The site on this XRE family transcriptional regulator posed a mixed chemical problem: a nanobody had to cover aromatic and aliphatic side chains on helices while accommodating the charged groups and polar loop backbone beside them. Nothing was measured, as every structure and binding outcome here was computed.

Target: MKFATWLRRKRESLSYTQAFVAKNLGVTRQAIVRWENANTRPNYEMLLRLLDFYGCSNDEILEFLNTIRI

Starting nanobody: QVQLQESGGGLVQAGGSLRLSCAASGGDDELLLMAWFRQAPGKAREFAAGIHVGSGRTDYEDSVKGRFTISRDNAKNTMYLQMNSLKPEDTAVYYCAALTVGRFMRLRSEDTYNYWGKGTQVTVSS

Computed backbone of the complex, before any changes:
Amino acid sequence: MKFATWLRRKRESLSYTQAFVAKNLGVTRQAIVRWENANTRPNYEMLLRLLDFYGCSNDEILEFLNTIRI
Amino acid sequence: QVQLQESGGGLVQAGGSLRLSCAASGGDDELLLMAWFRQAPGKAREFAAGIHVGSGRTDYEDSVKGRFTISRDNAKNTMYLQMNSLKPEDTAVYYCAALTVGRFMRLRSEDTYNYWGKGTQVTVSS
């Protein structure tokens, strides 16, 4: 799924590990793995926290939303 | 505990330049955001410039955009604010702020930051 690939690429571009992201968001590392493998999706609140944690600009968020638009 | 030490403030003529530094030391936690806030006499403390440490993204208050440049030297764990074309309304105490906890990362919000320096005075004479 395009959102899962986008999330993984964004995390990797920052050189963040899944464990580091999980610790800071208060979730399990497995939750990050499931999101990045398209097994589950974060809810909208968690997605917003994730985008903020990754330092995404408004333009990047818009691009992300357009990428996953059906 | 992260400790923040500002330096580089002083008196400068309008149109001049100053470079502020903020050295971060101590603490085991990785820095996530760093920012400069300023407080003019009789006014609330306001966001001036900020940087997302991981991505390098920067943001600026409109009144300083194009004149101020925030940067960071990761090796020295030091943030800089280059202030050019200074105006008397830039007169303020400038505070360095840092965030090490990632739950709510609003770069412009004063409430985001859990560590603060003591501030450095910048005075711009006309």

Residues are numbered sequentially along each chain. At the start, the binder's CDR1 lay against target Phe20 and Phe53, CDR2 hydrogen-bonded to the backbone of target Phe53 and Gly55, and CDR3 met target Arg49 and Phe53.

The first mutant, p.His52Pro, replaced a CDR2 histidine that hydrogen-bonded to the backbone of target Phe53 and Gly55 and rested against Tyr54 and Gly55. Following this edit, the nanobody was predicted to bind far more weakly, and the start remained the working design. No reliable pose emerged, plausibly because proline cannot donate those hydrogen bonds and restricts the backbone.

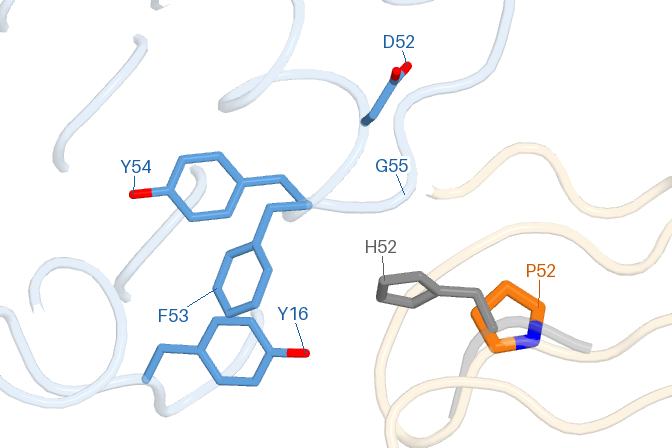
Binder p.His52Pro laid onto the earlier pose, with the old side chain gray, the new one orange and target residues, including Phe53, Tyr54 and Gly55, blue. Each close-up shows one of several predicted models, with close polar atoms joined by dashes; the discussion ignores those that don't recur across predictions.

Next came p.Ser55Thr in CDR2 with p.Gly102Asn and p.Met105Leu in CDR3. The serine had grazed target Leu14, Tyr54 and Gly55, the glycine had brushed target Asn24, and the methionine had leaned on target Phe53. Set against the working design, this mutant showed far inferior computed binding and was dropped. It could not be placed with confidence, and no single edit could be blamed.

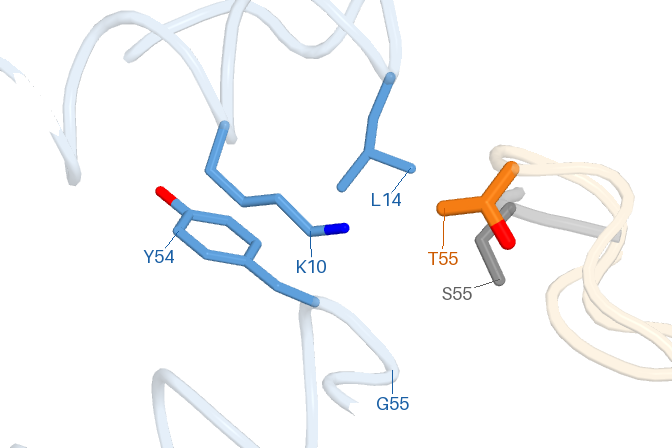
Binder p.Ser55Thr near target Leu14, Tyr54 and Gly55.

In CDR2, p.Gly54Lys added a side chain where glycine had scarcely reached target Leu14 and Tyr16. Carrying it, the binder was expected to attach more firmly, and it became the working design. The lysine lay against both residues, probably covering them with its methylene chain. Binder Gly102 and Arg103 gained backbone hydrogen bonds to target Asn24, and Met105 reached target Asp52, while binder Glu30 and Leu32 eased off target Phe20 and Phe53, respectively.

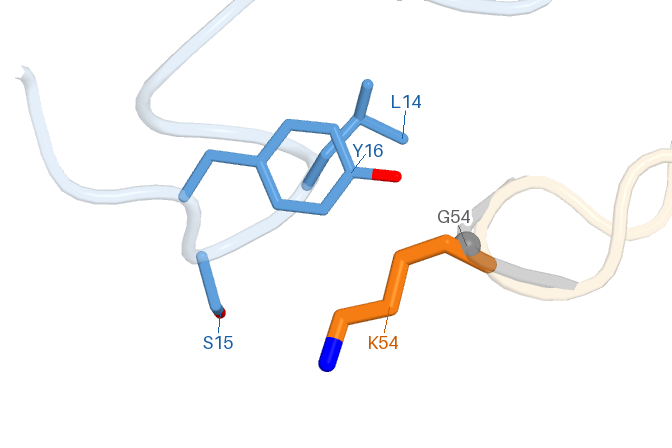
Binder p.Gly54Lys beside target Leu14, Ser15 and Tyr16.

The pair p.Glu30Pro and p.Phe104Tyr changed a CDR1 glutamate that skimmed target Phe20 and a CDR3 ring that rested on target Arg49. Following these edits, predicted binding was stronger, and both were kept. Proline settled against Phe20, and tyrosine stayed on Arg49. A nonpolar ring may suit Phe20 better than a carboxylate does, though neither edit was tested alone.

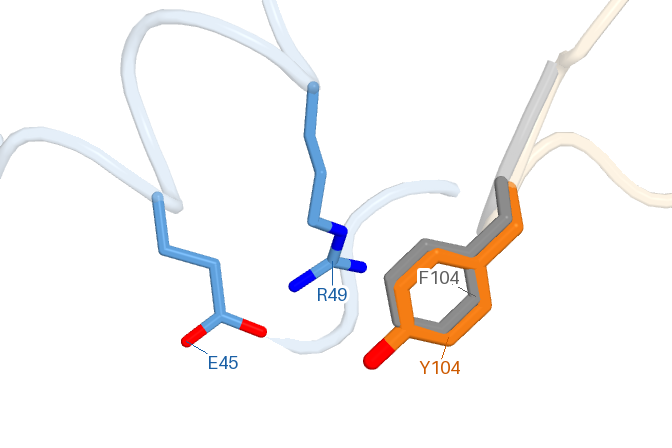
Binder p.Phe104Tyr with target Glu45 and Arg49.

Another mutant combined p.Pro30Glu and p.Leu32Ile, both at residues touching target Phe20, with p.Tyr104Phe, at the ring on target Arg49. Its modelled binding was far inferior to the working design's, and it was discarded. No dependable pose was found. Two edits merely restored an earlier design, so the branching of binder Ile32 close to the backbone may have added to the loss.

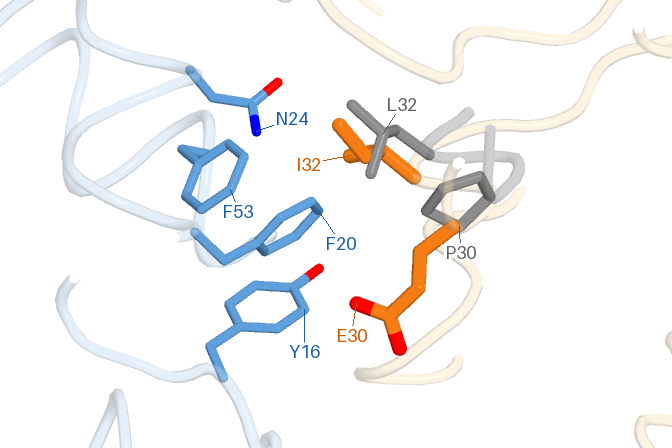
Binder p.Leu32Ile and p.Pro30Glu near target Phe20 and Phe53.

With p.Lys54Trp, an indole replaced the lysine lying on target Leu14 and Tyr16. Carrying it, the binder was expected to attach far less firmly, so lysine stayed. The complex had no convincing arrangement, perhaps because a broad, rigid ring could not fit where a flexible chain had.

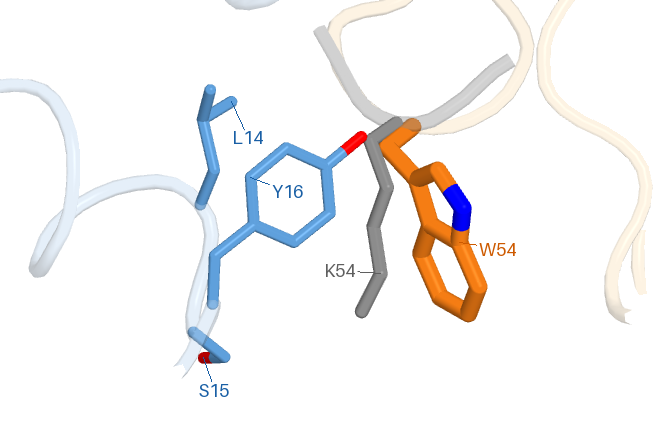
Binder p.Lys54Trp laid onto the earlier pose, beside target Leu14 and Tyr16.

The edit p.Gly102Arg altered the CDR3 glycine whose backbone hydrogen-bonded to target Asn24. Following it, predicted binding was far weaker, and glycine was retained. The pose became uncertain; this part of the loop may have lacked room for a long side chain or needed glycine's backbone freedom.

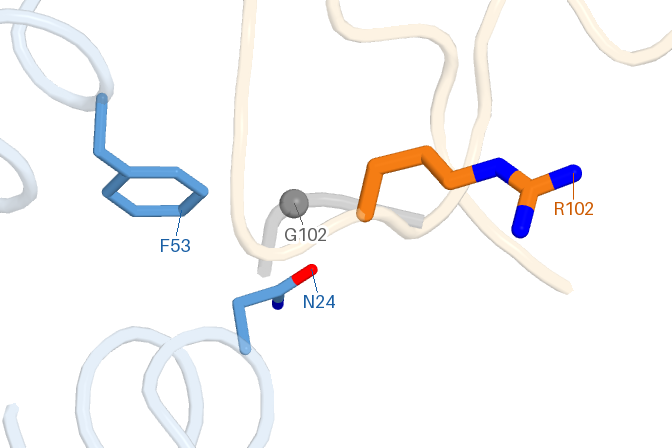
Binder p.Gly102Arg near target Asn24 and Phe53.

One residue along, p.Arg103Gly removed an arginine whose backbone bonded to target Asn24 and Arg49, and whose positive charge sat near that of Arg49. Against the working design, computed binding proved far inferior, and the mutant was set aside. Only the bond to Arg49 survived. Added loop flexibility probably outweighed any relief from charge repulsion.

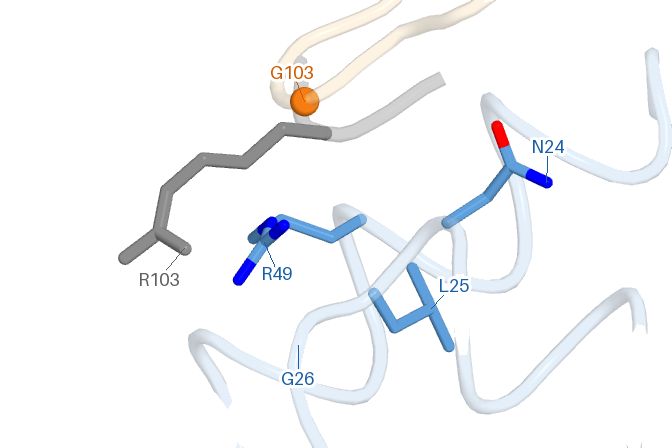
Binder p.Arg103Gly with target Asn24 and Arg49.

The edits p.Asp29Tyr, p.Leu32Val and p.Ser55Ala came together. In CDR1, the aspartate had no stable partner and the leucine touched target Phe20; the CDR2 serine only grazed target Leu14, Tyr54 and Gly55. Carrying all three, the binder was predicted to attach more firmly and became the working design. Tyrosine lay on target Phe20 and Lys23, valine on target Phe20 and Phe53, and alanine on target Gly55. Binder Val101 gained contact with target Lys23 and Asn24, although binder Arg103 lost its bond to Asn24. Broader nonpolar coverage likely helped, but the credit could not be divided.

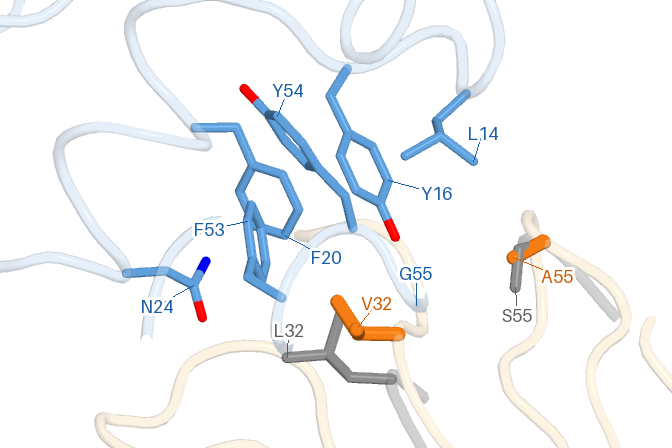
Binder p.Leu32Val and p.Ser55Ala with target Phe20, Phe53 and Gly55.

In CDR3, p.Arg108Gly replaced an arginine with no lasting target contact. Following this edit, the modelled binder bound more weakly, and arginine was kept. Glycine made no lasting contact either, so the contacts did not explain the result.

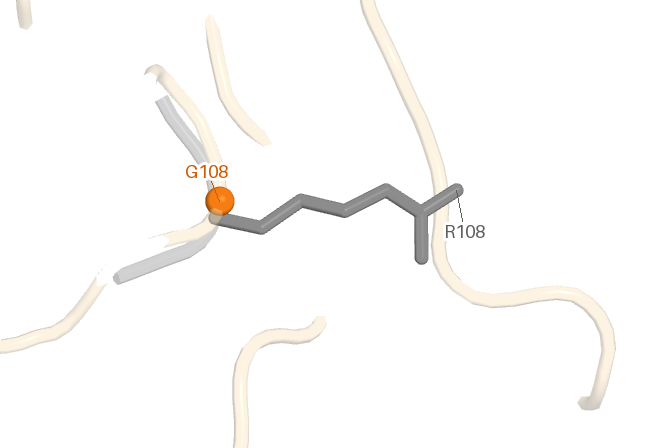
Binder p.Arg108Gly, with no target residue close enough to draw.

The mutant p.Val101Gly removed the CDR3 side chain resting on target Lys23 and Asn24. Compared with the working design, its predicted binding was far inferior, and it was dropped. Glycine only brushed Asn24, binder Tyr29 left target Phe20 and Lys23, and binder Met105 left target Asp52. The valine seemed to brace contacts in two loops.

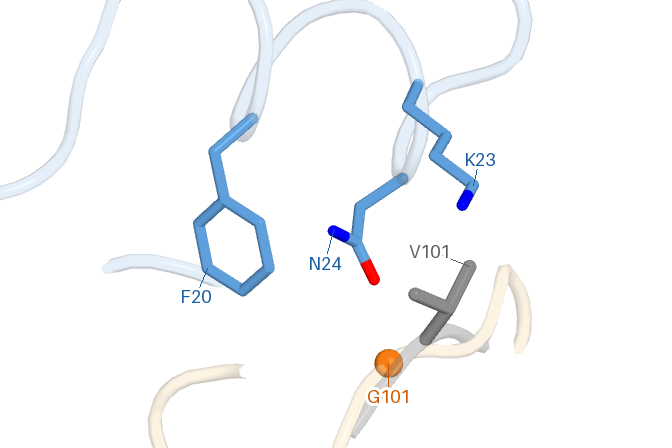
Binder p.Val101Gly near target Phe20, Lys23 and Asn24.

The edit p.Leu99Ile changed a CDR3 leucine that had no consistent contact with the target. Carrying it, the binder was expected to attach more firmly, and the edit joined the working design. Isoleucine also stayed off the target, but binder Tyr104 gained a hydrogen bond to target Glu45, possibly through a small shift of the loop.

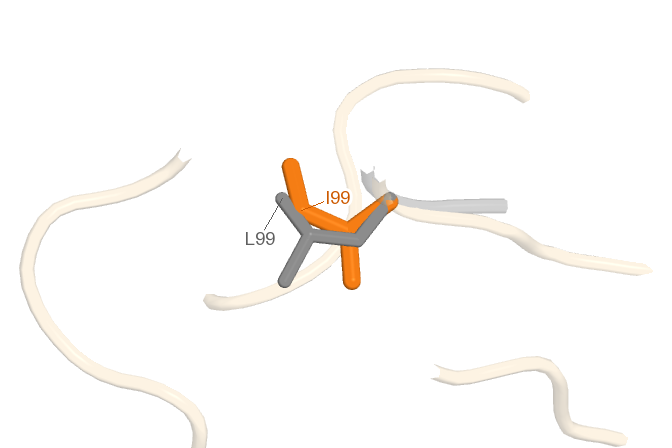
Binder p.Leu99Ile, with no target residue near enough to show.

A further mutant joined p.Pro30Arg, p.Val32Leu and p.Thr100Ser. The proline had touched target Phe20, the valine target Phe20 and Phe53, and the CDR3 threonine had skimmed target Phe20 and Asn24. Following these edits, computed binding was far weaker, and none was kept. Arginine merely grazed Phe20, leucine held Phe20 alone, and serine brushed Asn24. Binder Tyr29 lost target Phe20 and Lys23, and binder Val101 lost Lys23, although binder Arg103 regained its bond to target Asn24. The nonpolar cluster apparently loosened, with no one edit identifiable as the cause.

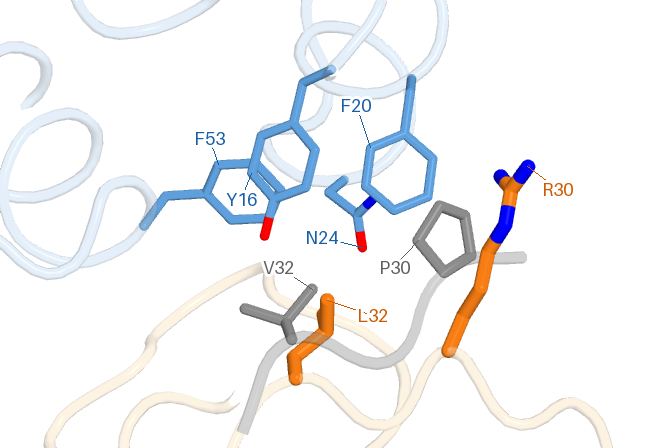
Binder p.Val32Leu and p.Pro30Arg beside target Phe20 and Phe53.

In CDR2, p.Ala55Thr enlarged the alanine sitting on target Gly55. Set against the working design, the mutant was inferior in predicted binding, so alanine remained. Threonine kept the same contact, and its bulk or hydroxyl may have fitted less comfortably against the target's loop.

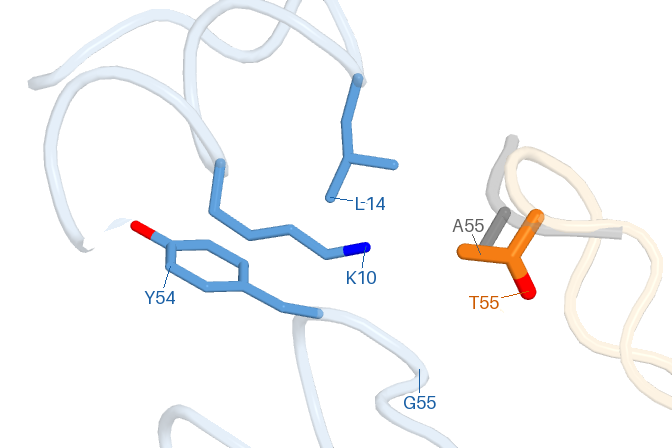
Binder p.Ala55Thr near target Leu14, Tyr54 and Gly55.

The edit p.Arg103Leu replaced the arginine that now lay against target Arg49 and bonded to it through the backbone. Carrying leucine, the binder was expected to attach far less firmly, and arginine stayed. Leucine touched target Phe53 instead and lost both Arg49 interactions, suggesting that arginine helped position the loop despite the like charges.

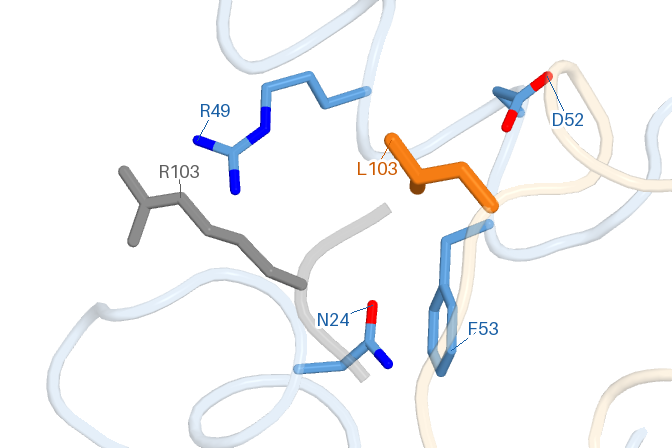
Binder p.Arg103Leu, with the old binder laid onto the new pose, near target Arg49 and Phe53.

With p.Val32Ile, one carbon was added to the CDR1 valine spanning target Phe20 and Phe53. Following the edit, modelled binding was weaker, and valine was retained. Isoleucine touched both rings too, so the contacts gave no clear reason, though crowding was possible.

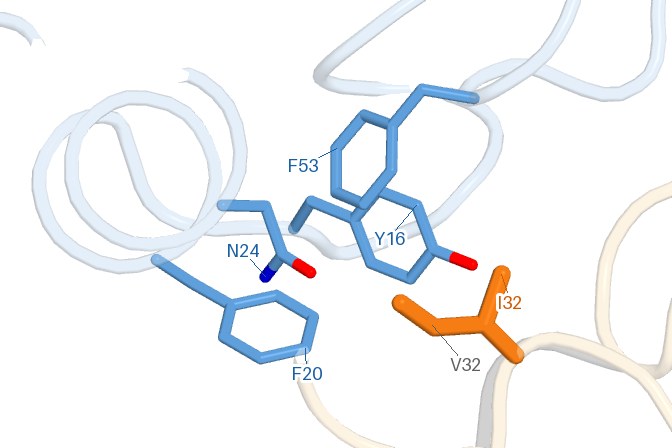
Binder p.Val32Ile beside target Phe20 and Phe53.

The best design overall carried p.Asp29Tyr, p.Glu30Pro, p.Leu32Val, p.Gly54Lys, p.Ser55Ala, p.Leu99Ile and p.Phe104Tyr. It was predicted to bind far better than the start, with a confidently modelled interface.

Final nanobody: QVQLQESGGGLVQAGGSLRLSCAASGGDYPLVLMAWFRQAPGKAREFAAGIHVKAGRTDYEDSVKGRFTISRDNAKNTMYLQMNSLKPEDTAVYYCAAITVGRYMRLRSEDTYNYWGKGTQVTVSS

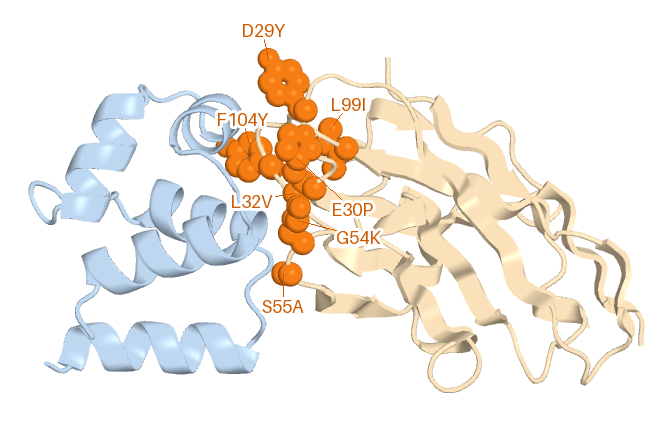
The final complex, with the target pale blue, the binder pale orange and side chains that differ from the start as orange spheres.

The predictions favored a close nonpolar fit around target Phe20, Lys23 and Phe53, supplied by an aromatic binder Tyr29 and compact Pro30, Val32 and Val101. In CDR2, they favored hydrogen-bonding side chains, His52 and Arg57, facing the target's backbone, a flexible Lys54 across target Leu14 and Tyr16, and a small Ala55 against target Gly55. In CDR3, the preferred set was Gly102 at target Asn24, Arg103 and Tyr104 at target Arg49, with the tyrosine also bonding to target Glu45, and Met105 on target Asp52 and Phe53. Binder Ile99 and Arg108 were preferred even without steady target contact. The predictions argued against proline at binder position 52, tryptophan at 54, isoleucine at 32, threonine at 55, arginine at 102, leucine at 103, and glycine at 101, 103 or 108.